Target, a methyltransferase type 11 domain-containing protein from Acetobacteraceae (possibly a single domain of it): MNDLHGFHPHSFTVASTESDTTFHSRRPAGPMLDQGALTAITALYRTLLPEDGNILDIMAGPDSHLPPDMEFDSVIGIGVNTQALDSNPRLTDRVVEDINETPDLPLADESMDAALLCDVVPYLRQPTQVFRDIARVLQPGGLIIITFGDRFIPQKATALWQALDEGDRRRMLSILLQRAGFGPVDNGNVTPAPEDLFWHDAVHAMTARRPDIL

Starting design, a minibinder of 94 residues: MKIFDVEKHAEEIKEILREMIEHFKESQEENWDKSFVEKYGKSFIREFIIFYVKNFKKELKKLAEENGYKVDDEKFEKVFNKIKKDLLKEFLEN

This is the structural model for those sequences.
């Protein structure tokens, strides 16, 4: 079956022709999620992540937003920016890889407890292949955690992401997760009060578990 | 140049932070998905207490310096760490 069945052929194209590596090495990443949004993500991780687990951080940057007092057996960061990965103190292992070019993760089957996609999904050009390979590397019952905000980098976000509203983005992601073999999606929105002094960016969260049999 | 007396103002600072945390809790109950509040609410309260204390400390230092005060970083850390501990206990222990 076509992995992108029901989507326009250009749905996952992007405006920039630069590699992700070149694009991000030349521009300071402005935060698409403010510190309050990242605090909300840390709070989710505290509840969802297994102590002493094996954690995969997809498109990892200089911070994995993990609760500082939780210990993990491993935290594997896969990303395009060597300096960002090197500066991330929580990573136990670092893989410099462009998952949009090579969606096959260099990890063994059923080796991870959770996979984190923080502010990643607007930029996935091969999302079904990435989600399928994440399912492969997760243990049975392992967790994918997707978080994203309302802001994104237009040059690297897919055409479909830019055309959809928030609810339709979640529906699209649910379809792609189901096609990759994940179980039922749990999702919700975490929004700041309008008058909050320090926190202004909403977070949209989606989680799903790998079934016992793919 | 005067040193900002953060210790003198510790109770006022704590009260301001308490009000911010209470407002956060009210907003959470009013505006978030109910299932998220049920599953994650206590974790959100913990992390946001830490977040508000850190950010208020940073902004108060900046305001003090802008108004001609010198900031004693050691005293700021001591006062704000105590406030953080007190607020965590207040909101997370029944």
């Amino acid at each position: 079956m076509n992995d992108l069945h029901g989507f326009h052929p250009h749905s996952f194209t992007v405006a920039s022709t630069e590699s992700d590596t070149t694009f991000h090495s030349r521009r300071p990443a402005g935060p698409m999620l403010d510190q309050g949004a990242l605090t909300a993500i840390t709070a989710l991780y505290r509840t969802l992540l297994p102590e002493d687990g094996n954690i995969l951080d997809i498109m990892a940057g200089p911070d994995s937003h993990l609760p500082p007092d939780m210990e993990f057996d491993s935290v594997i960061g896969i990303g395009v920016n060597t300096q960002a990965l090197d500066s991330n103190p929580r990573l136990t292992d670092r893989v410099v890889e462009d998952i949009n070019e090579t969606p096959d993760l260099p990890l063994a089957d059923e080796s991870m407890d959770a996979a984190l996609l923080c502010d990643v999904v607007p930029y996935l050009r091969q999302p079904t292949q990435v989600f399928r390979d994440i399912a492969r590397v997760l243990q049975p019952g392992g967790l994918i955690i997707i978080t994203f905000g309302d802001r994104f980098i237009p040059q690297k976000a897919t055409a479909l992401w830019q055309a959809l509203d928030e609810g339709d983005r979640r529906r699209m992601l649910s379809i792609l997760l189901q096609r990759a073999g994940f179980g039922p999606v749990d999702n919700g929105n975490v929004t700041p009060a309008p008058e909050d002094l320090f926190w202004h960016d909403a977070v949209h969260a989606m989680t799903a578990r790998r079934p016992d049999i793919l | 140049m005067k040193i900002f007396d953060v210790e003198k103002h510790a109770e006022e600072i704590k009260e301001i932070l308490r009000e911010m945390i209470e407002h956060f809790k009210e907003s959470q109950e009013e505006n978030w998905d109910k299932s998220f509040v049920e599953k994650y609410g206590k974790s959100f309260i913990r992390e946001f207490i830490i977040f508000y204390v850190k950010n208020f400390k940073k902004e108060l230092k900046k305001l003090a310096e802008e108004n001609g005060y010198k900031v004693d970083d050691e005293k700021f850390e001591k006062v704000f760490n105590k406030i953080k501990k007190d607020l965590l206990k207040e909101f997370l222990e029944n």

The site combines a helical stretch of the target from Gln35 to Leu48, a strand from Asp186 to Val190, and the following loop through Trp199. The binder meets it mainly with its second helix, joined by part of the first helix and the loop between them. All structures and binding effects here are computed, not measured, and may be mistaken. Each trial is compared with the reference, the best design up to that point.

The first trial puts leucine in place of the binder's Phe36, which lies in the second helix against the target's Leu44, Asn187, Gly188 and Val190. Given this mutation, the model expects essentially unaltered binding. Leucine only grazes the target's Asn189 and Val190, and the salt bridge from binder Lys39 to target Asp186 disappears. The contacts do not explain why these losses cost so little. The starting design remains the reference.

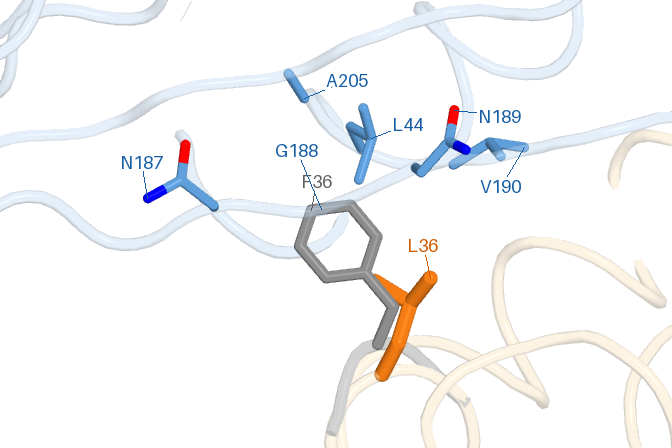
Leucine in place of binder Phe36 near target Leu44, Asn187, Gly188 and Val190, with the old side chain gray, the new one orange and target residues blue. In every panel, a dashed line is a polar contact in that particular model; only those that persist from model to model count as bonds in the text.

Next comes valine in place of Phe44, a second-helix residue resting on the target's Ala40, Ala43, Leu44 and Val190. Predicted engagement of the target wanes, and the mutation is dropped. Valine touches only Ala43. Its short, branched side chain probably cannot span the nonpolar patch between the target's helix and strand.

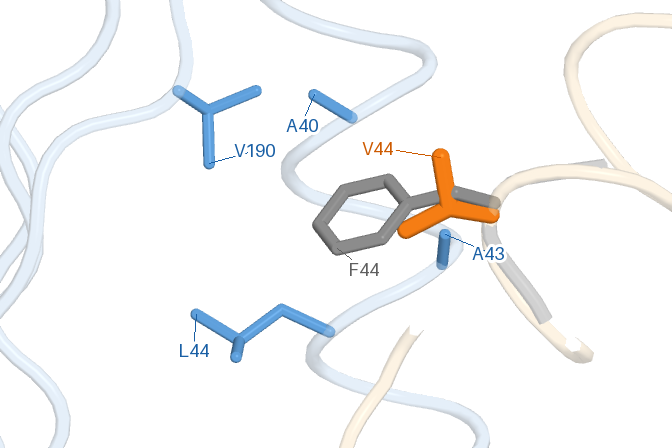
Valine in place of binder Phe44, with target Ala40, Ala43, Leu44 and Val190.

The third trial has tyrosine in place of Phe51, which lies farther along the same helix and contacts the target's Gln35, Gly36, Thr39, Phe198 and Trp199. The computed effect on engagement is negligible, so phenylalanine stays. Tyrosine hydrogen-bonds to the backbone of target Gly36 and Phe198 and keeps most of the packing, but loses Trp199, while binder Glu47 loses target Thr42. The new bonds may simply offset the lost contacts and the cost of taking a hydroxyl out of water.

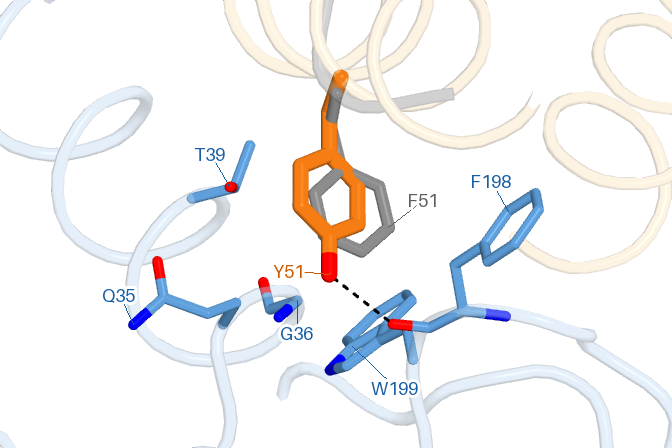
Tyrosine in place of binder Phe51, with target Gln35, Gly36, Thr39, Phe198 and Trp199.

In the first helix, the binder's His23 touches and hydrogen-bonds to the target's Glu195. With arginine in place of His23, binding is likely to be comparable, and the reference stands. Despite its complementary charge, arginine merely brushes Glu195, which suggests that the original hydrogen bond contributes little.

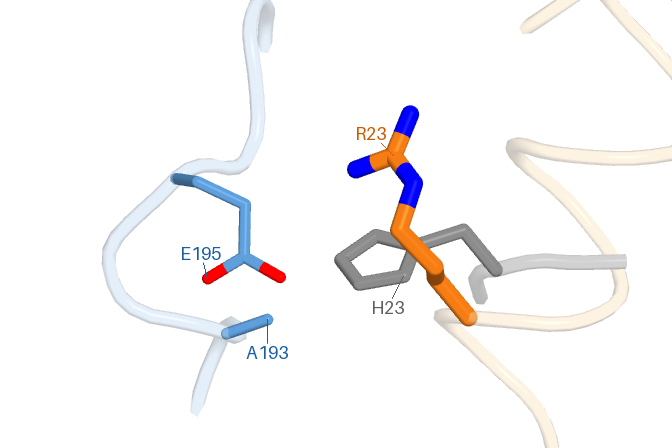
Arginine in place of binder His23, with target Ala193 and Glu195.

The fifth trial places arginine at Lys39, the second-helix residue that forms a salt bridge with the target's Asp186. The modelled interface is plausibly as stable as before, and lysine is retained. Arginine makes the same bridge, so either positive side chain appears to serve.

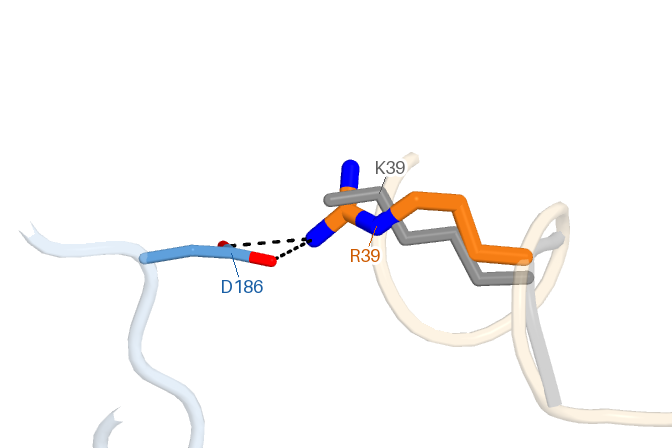
Arginine in place of binder Lys39, with target Asp186.

The binder's Phe48, in the second helix, sits against the target's Gly36, Thr39, Ala40 and Trp199. The variant with histidine in place of Phe48 is predicted to be a weaker binder than the reference and is set aside. Histidine still contacts Thr39, Ala40 and Trp199, and it hydrogen-bonds to the backbone of Gly36. That bond probably does not repay putting a smaller, more polar ring into largely nonpolar surroundings.

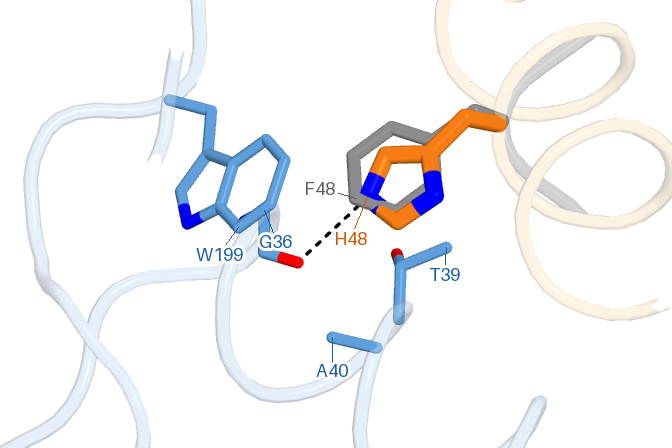
Histidine in place of binder Phe48, with target Gly36, Thr39, Ala40 and Trp199.

The seventh trial combines leucine in place of Asp33, glutamate in place of Ser43 and glutamate in place of Ile50. Asp33, in the connecting loop, grazes the target's Gly188. In the second helix, Ser43 touches target Ala43 and hydrogen-bonds to its backbone, while Ile50 has no lasting target contact. Given these mutations, the model expects diminished binding, and none is kept.

Leu33 brushes target Asn187, Glu43 leaves Ala43 for the target's Arg46, and Glu50 stays clear of the target. Binder Gln28, Trp32 and Tyr52 gain hydrogen bonds, but Trp32 loses its bond to target Thr191 and its packing on Trp199, and binder Phe36 loses Val190. Disturbed aromatic packing may outweigh the new bonds, though no single mutation can be blamed.

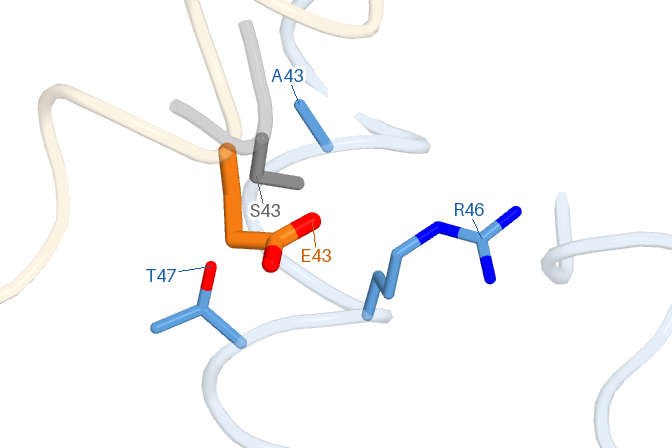
Glutamate in place of binder Ser43, with target Ala43, Arg46 and Thr47.

The eighth trial tests glutamate in place of Asp33, the loop residue that skims the target's Gly188. Predicted engagement persists essentially unchanged, as does the reference. Glutamate skims the same glycine, and binder Glu47 loses its contact with target Thr42. Lengthening this acidic side chain apparently brings no useful partner within reach.

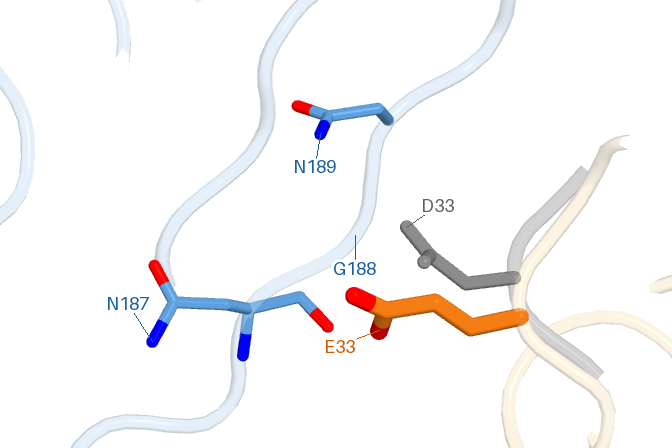
Glutamate in place of binder Asp33, with target Asn187, Gly188 and Asn189.

The ninth trial puts histidine in place of Ser27, a first-helix residue in only faint contact with the target's Ala193. Computed engagement improves, and this variant becomes the reference. Histidine lies against target Pro192 and Ala193 and hydrogen-bonds to the Thr191 side chain and to the backbone from Thr191 to Ala193. Loops often leave backbone groups available for bonding, and the polar ring seems to reach groups that serine is too short to engage.

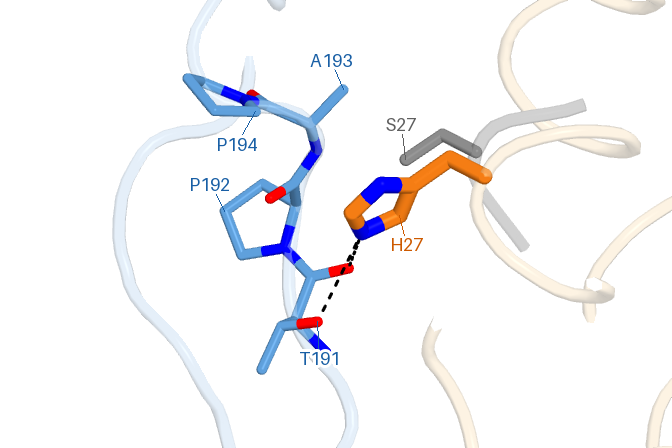
Histidine in place of binder Ser27, with target Thr191, Pro192, Ala193 and Pro194.

The tenth trial has tyrosine in place of Phe44, aspartate in place of Glu47 and lysine in place of Phe51, all in the second helix. In the reference, Phe44 covers the target's Ala40, Ala43 and Val190. Glu47 touches target Thr42 and Ala43 and forms a salt bridge with the target's Arg46, while Phe51 spans target Gln35, Gly36, Thr39, Phe198 and Trp199. If these mutations are made, binding is likely to be far poorer, so they are discarded.

Tyr44 keeps its packing and Asp47 keeps the salt bridge, and each adds a hydrogen bond to the target's helical backbone. Lys51, however, touches only target Gln35, and binder Glu59 loses Phe198. Removing the ring at position 51 is the most apparent cause, but the trial does not isolate it.

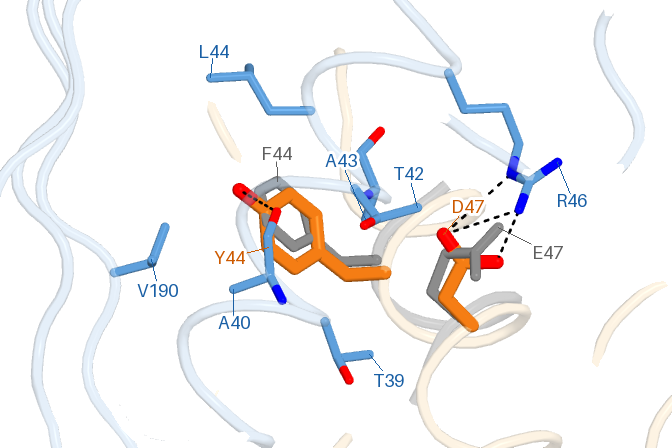
Tyrosine in place of binder Phe44 and aspartate in place of binder Glu47, with target residues including Ala40, Ala43, Arg46 and Val190.

The eleventh trial, also in the second helix, uses aspartate in place of Arg46, arginine in place of Glu47 and histidine in place of Tyr52. The binder's Arg46 lies against the target's own Arg46, the like-charged residue with which Glu47 pairs. Tyr52 contacts target Asp196 and Phe198 and hydrogen-bonds to the former. The modelled interface is much less stable afterward, and the reference stands.

Asp46 forms a salt bridge with the target's arginine, but Arg47 now brings a positive charge beside it, so the repulsion has only moved. His52 keeps Asp196 and loses Phe198. Binder Phe48 also comes away from target Gly36, Thr39 and Ala40, suggesting that the combination unseats the central packing.

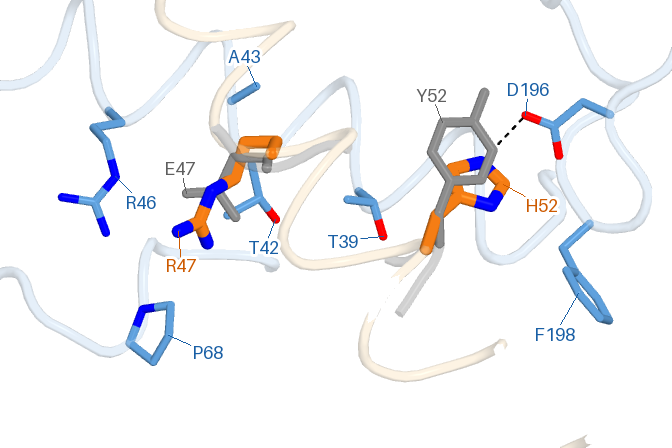
Arginine in place of binder Glu47 and histidine in place of binder Tyr52, with target residues including Ala43, Arg46, Asp196 and Phe198.

The twelfth trial tests glutamine in place of the binder's Arg46, which faces the target's Arg46. This variant is predicted to bind no differently from the reference and is not adopted. Glutamine keeps the contact without the like charge. The repulsion may be mild to begin with, perhaps because binder Glu47 offsets it.

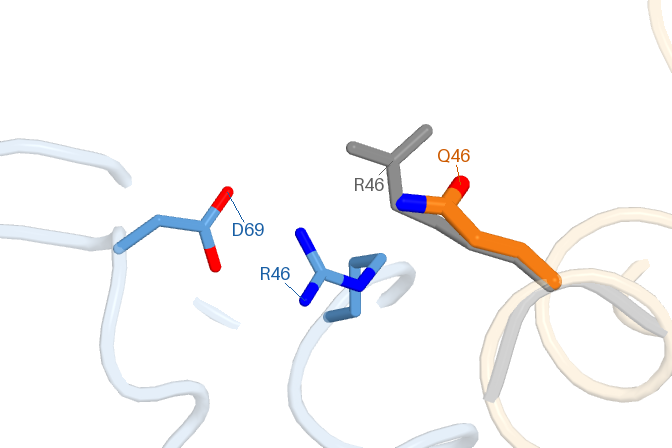
Glutamine in place of binder Arg46, with target Arg46 and Asp69.

The thirteenth trial combines alanine in place of Phe36, methionine in place of Phe48 and tyrosine in place of Phe51. Phe36 covers the target's Leu44 and adjacent strand, while Phe48 and Phe51 lie between the target's helix around Gly36 and its loop around Trp199. Given these mutations, the model expects greatly diminished binding, and they are dropped.

Ala36 has no persistent target contact, and Met48 keeps only Trp199. Binder Trp32 loses Trp199, and binder Ser43 loses its packing on target Ala43. Tyr51 makes the same contacts as when it was tolerated alone, so suspicion falls on the rings lost at positions 36 and 48, separately or together.

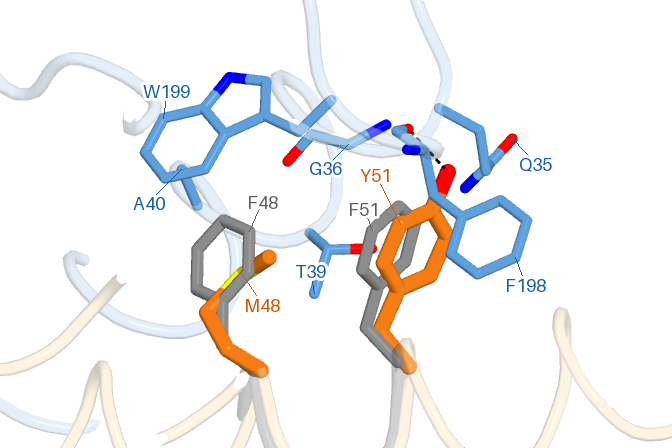
Tyrosine in place of binder Phe51 and methionine in place of binder Phe48, with target Gln35, Gly36, Thr39, Ala40, Phe198 and Trp199.

The fourteenth trial has glutamate in place of Lys2, tryptophan in place of Phe36 and methionine in place of Phe44. Lys2, near the binder's amino terminus, has no regular target contact. Phe36 touches the target's Leu44, Asn187, Gly188 and Val190, and Phe44 touches its Ala40, Ala43 and Val190. Predicted engagement intensifies, and all three mutations enter the reference.

Trp36 keeps the old contacts, extends to target Asp186 and Ala205, and hydrogen-bonds to Asp186 and the backbone of Asn187. Met44 covers the same patch as phenylalanine and also reaches target Leu44. Glu2 stays off the interface, and binder Phe51 loses Trp199. The indole's broad face and hydrogen-bond donor plausibly suit the strand, while methionine offers reach that valine lacks, but their contributions cannot be separated.

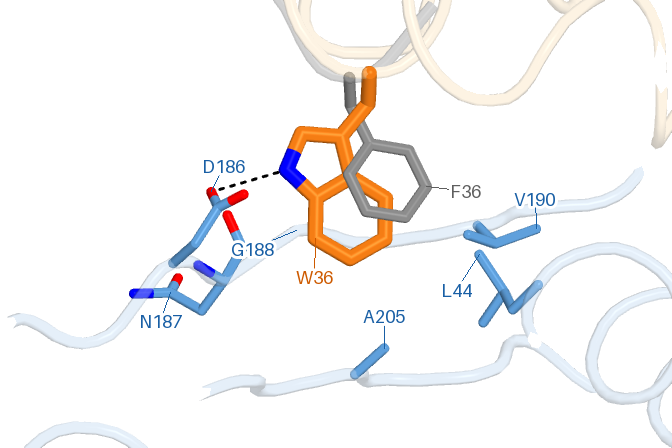
Tryptophan in place of binder Phe36, with target Leu44, Asp186, Asn187, Gly188, Val190 and Ala205.

The fifteenth trial introduces glutamate in place of Ile3, lysine in place of Asp33 and threonine in place of Val53. Ile3, near the terminus, and Val53, in the second helix, make no sustained target contact, while Asp33 skims the target's Asn187 and Gly188. Computed engagement is comparable to that of the reference, which is retained. Glu3 and Thr53 remain away from the target. Lys33 forms a salt bridge with target Asp186 and bonds to the Asn187 backbone, but binder Trp36 loses its own bond to that backbone and its contact with target Leu44. The gains and losses may cancel.

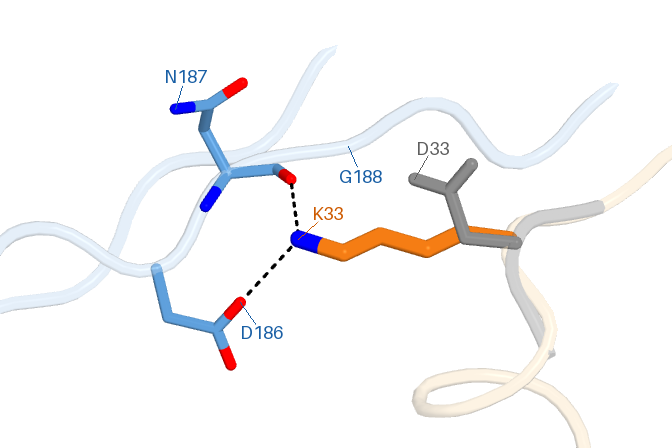
Lysine in place of binder Asp33, with target Asp186, Asn187 and Gly188.

The best design overall comes from the fourteenth trial and differs from the start by Glu2, His27, Trp36 and Met44. It is predicted to bind far better than the starting design, and its interface is modelled with confidence.

Final design: MEIFDVEKHAEEIKEILREMIEHFKEHQEENWDKSWVEKYGKSMIREFIIFYVKNFKKELKKLAEENGYKVDDEKFEKVFNKIKKDLLKEFLEN

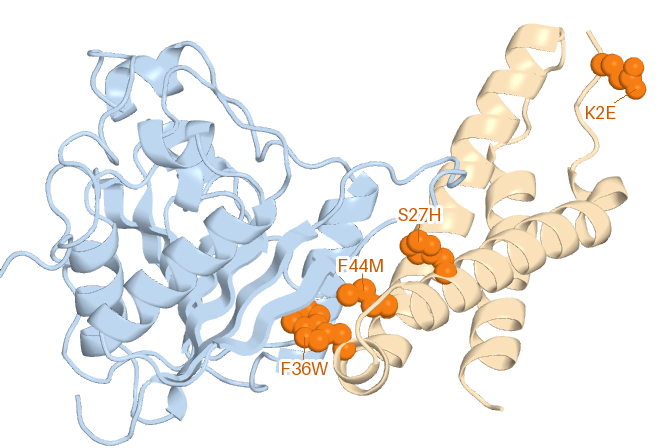
The final complex, with the target pale blue, the binder pale orange and side chains that differ from the start as orange spheres.

For this target, the predictions favor large, mostly nonpolar side chains along the binder's second helix. Position 44 needs enough reach to cover target Ala40, Ala43, Leu44 and Val190, as methionine or phenylalanine can, and position 48 prefers phenylalanine to histidine. Position 51 accepts phenylalanine or tyrosine. Position 36 tolerates leucine, but the best design has tryptophan there, bonded to the target's strand. Binder Trp32 and Tyr52 also contact the target's aromatic pair, Trp199 and Phe198 respectively, though neither is tested alone.

Among polar residues, the clearest predicted gain is histidine at binder position 27, against the target's Thr191 to Ala193. Lysine or arginine at 39 pairs with target Asp186, and an acid at 47 pairs with target Arg46. The single substitutions tried at binder positions 23, 33 and 46 matter little. The predictions argue against a short side chain at 44, against removing several aromatic rings at once, and against gaining hydrogen bonds or salt bridges at the expense of the central packing.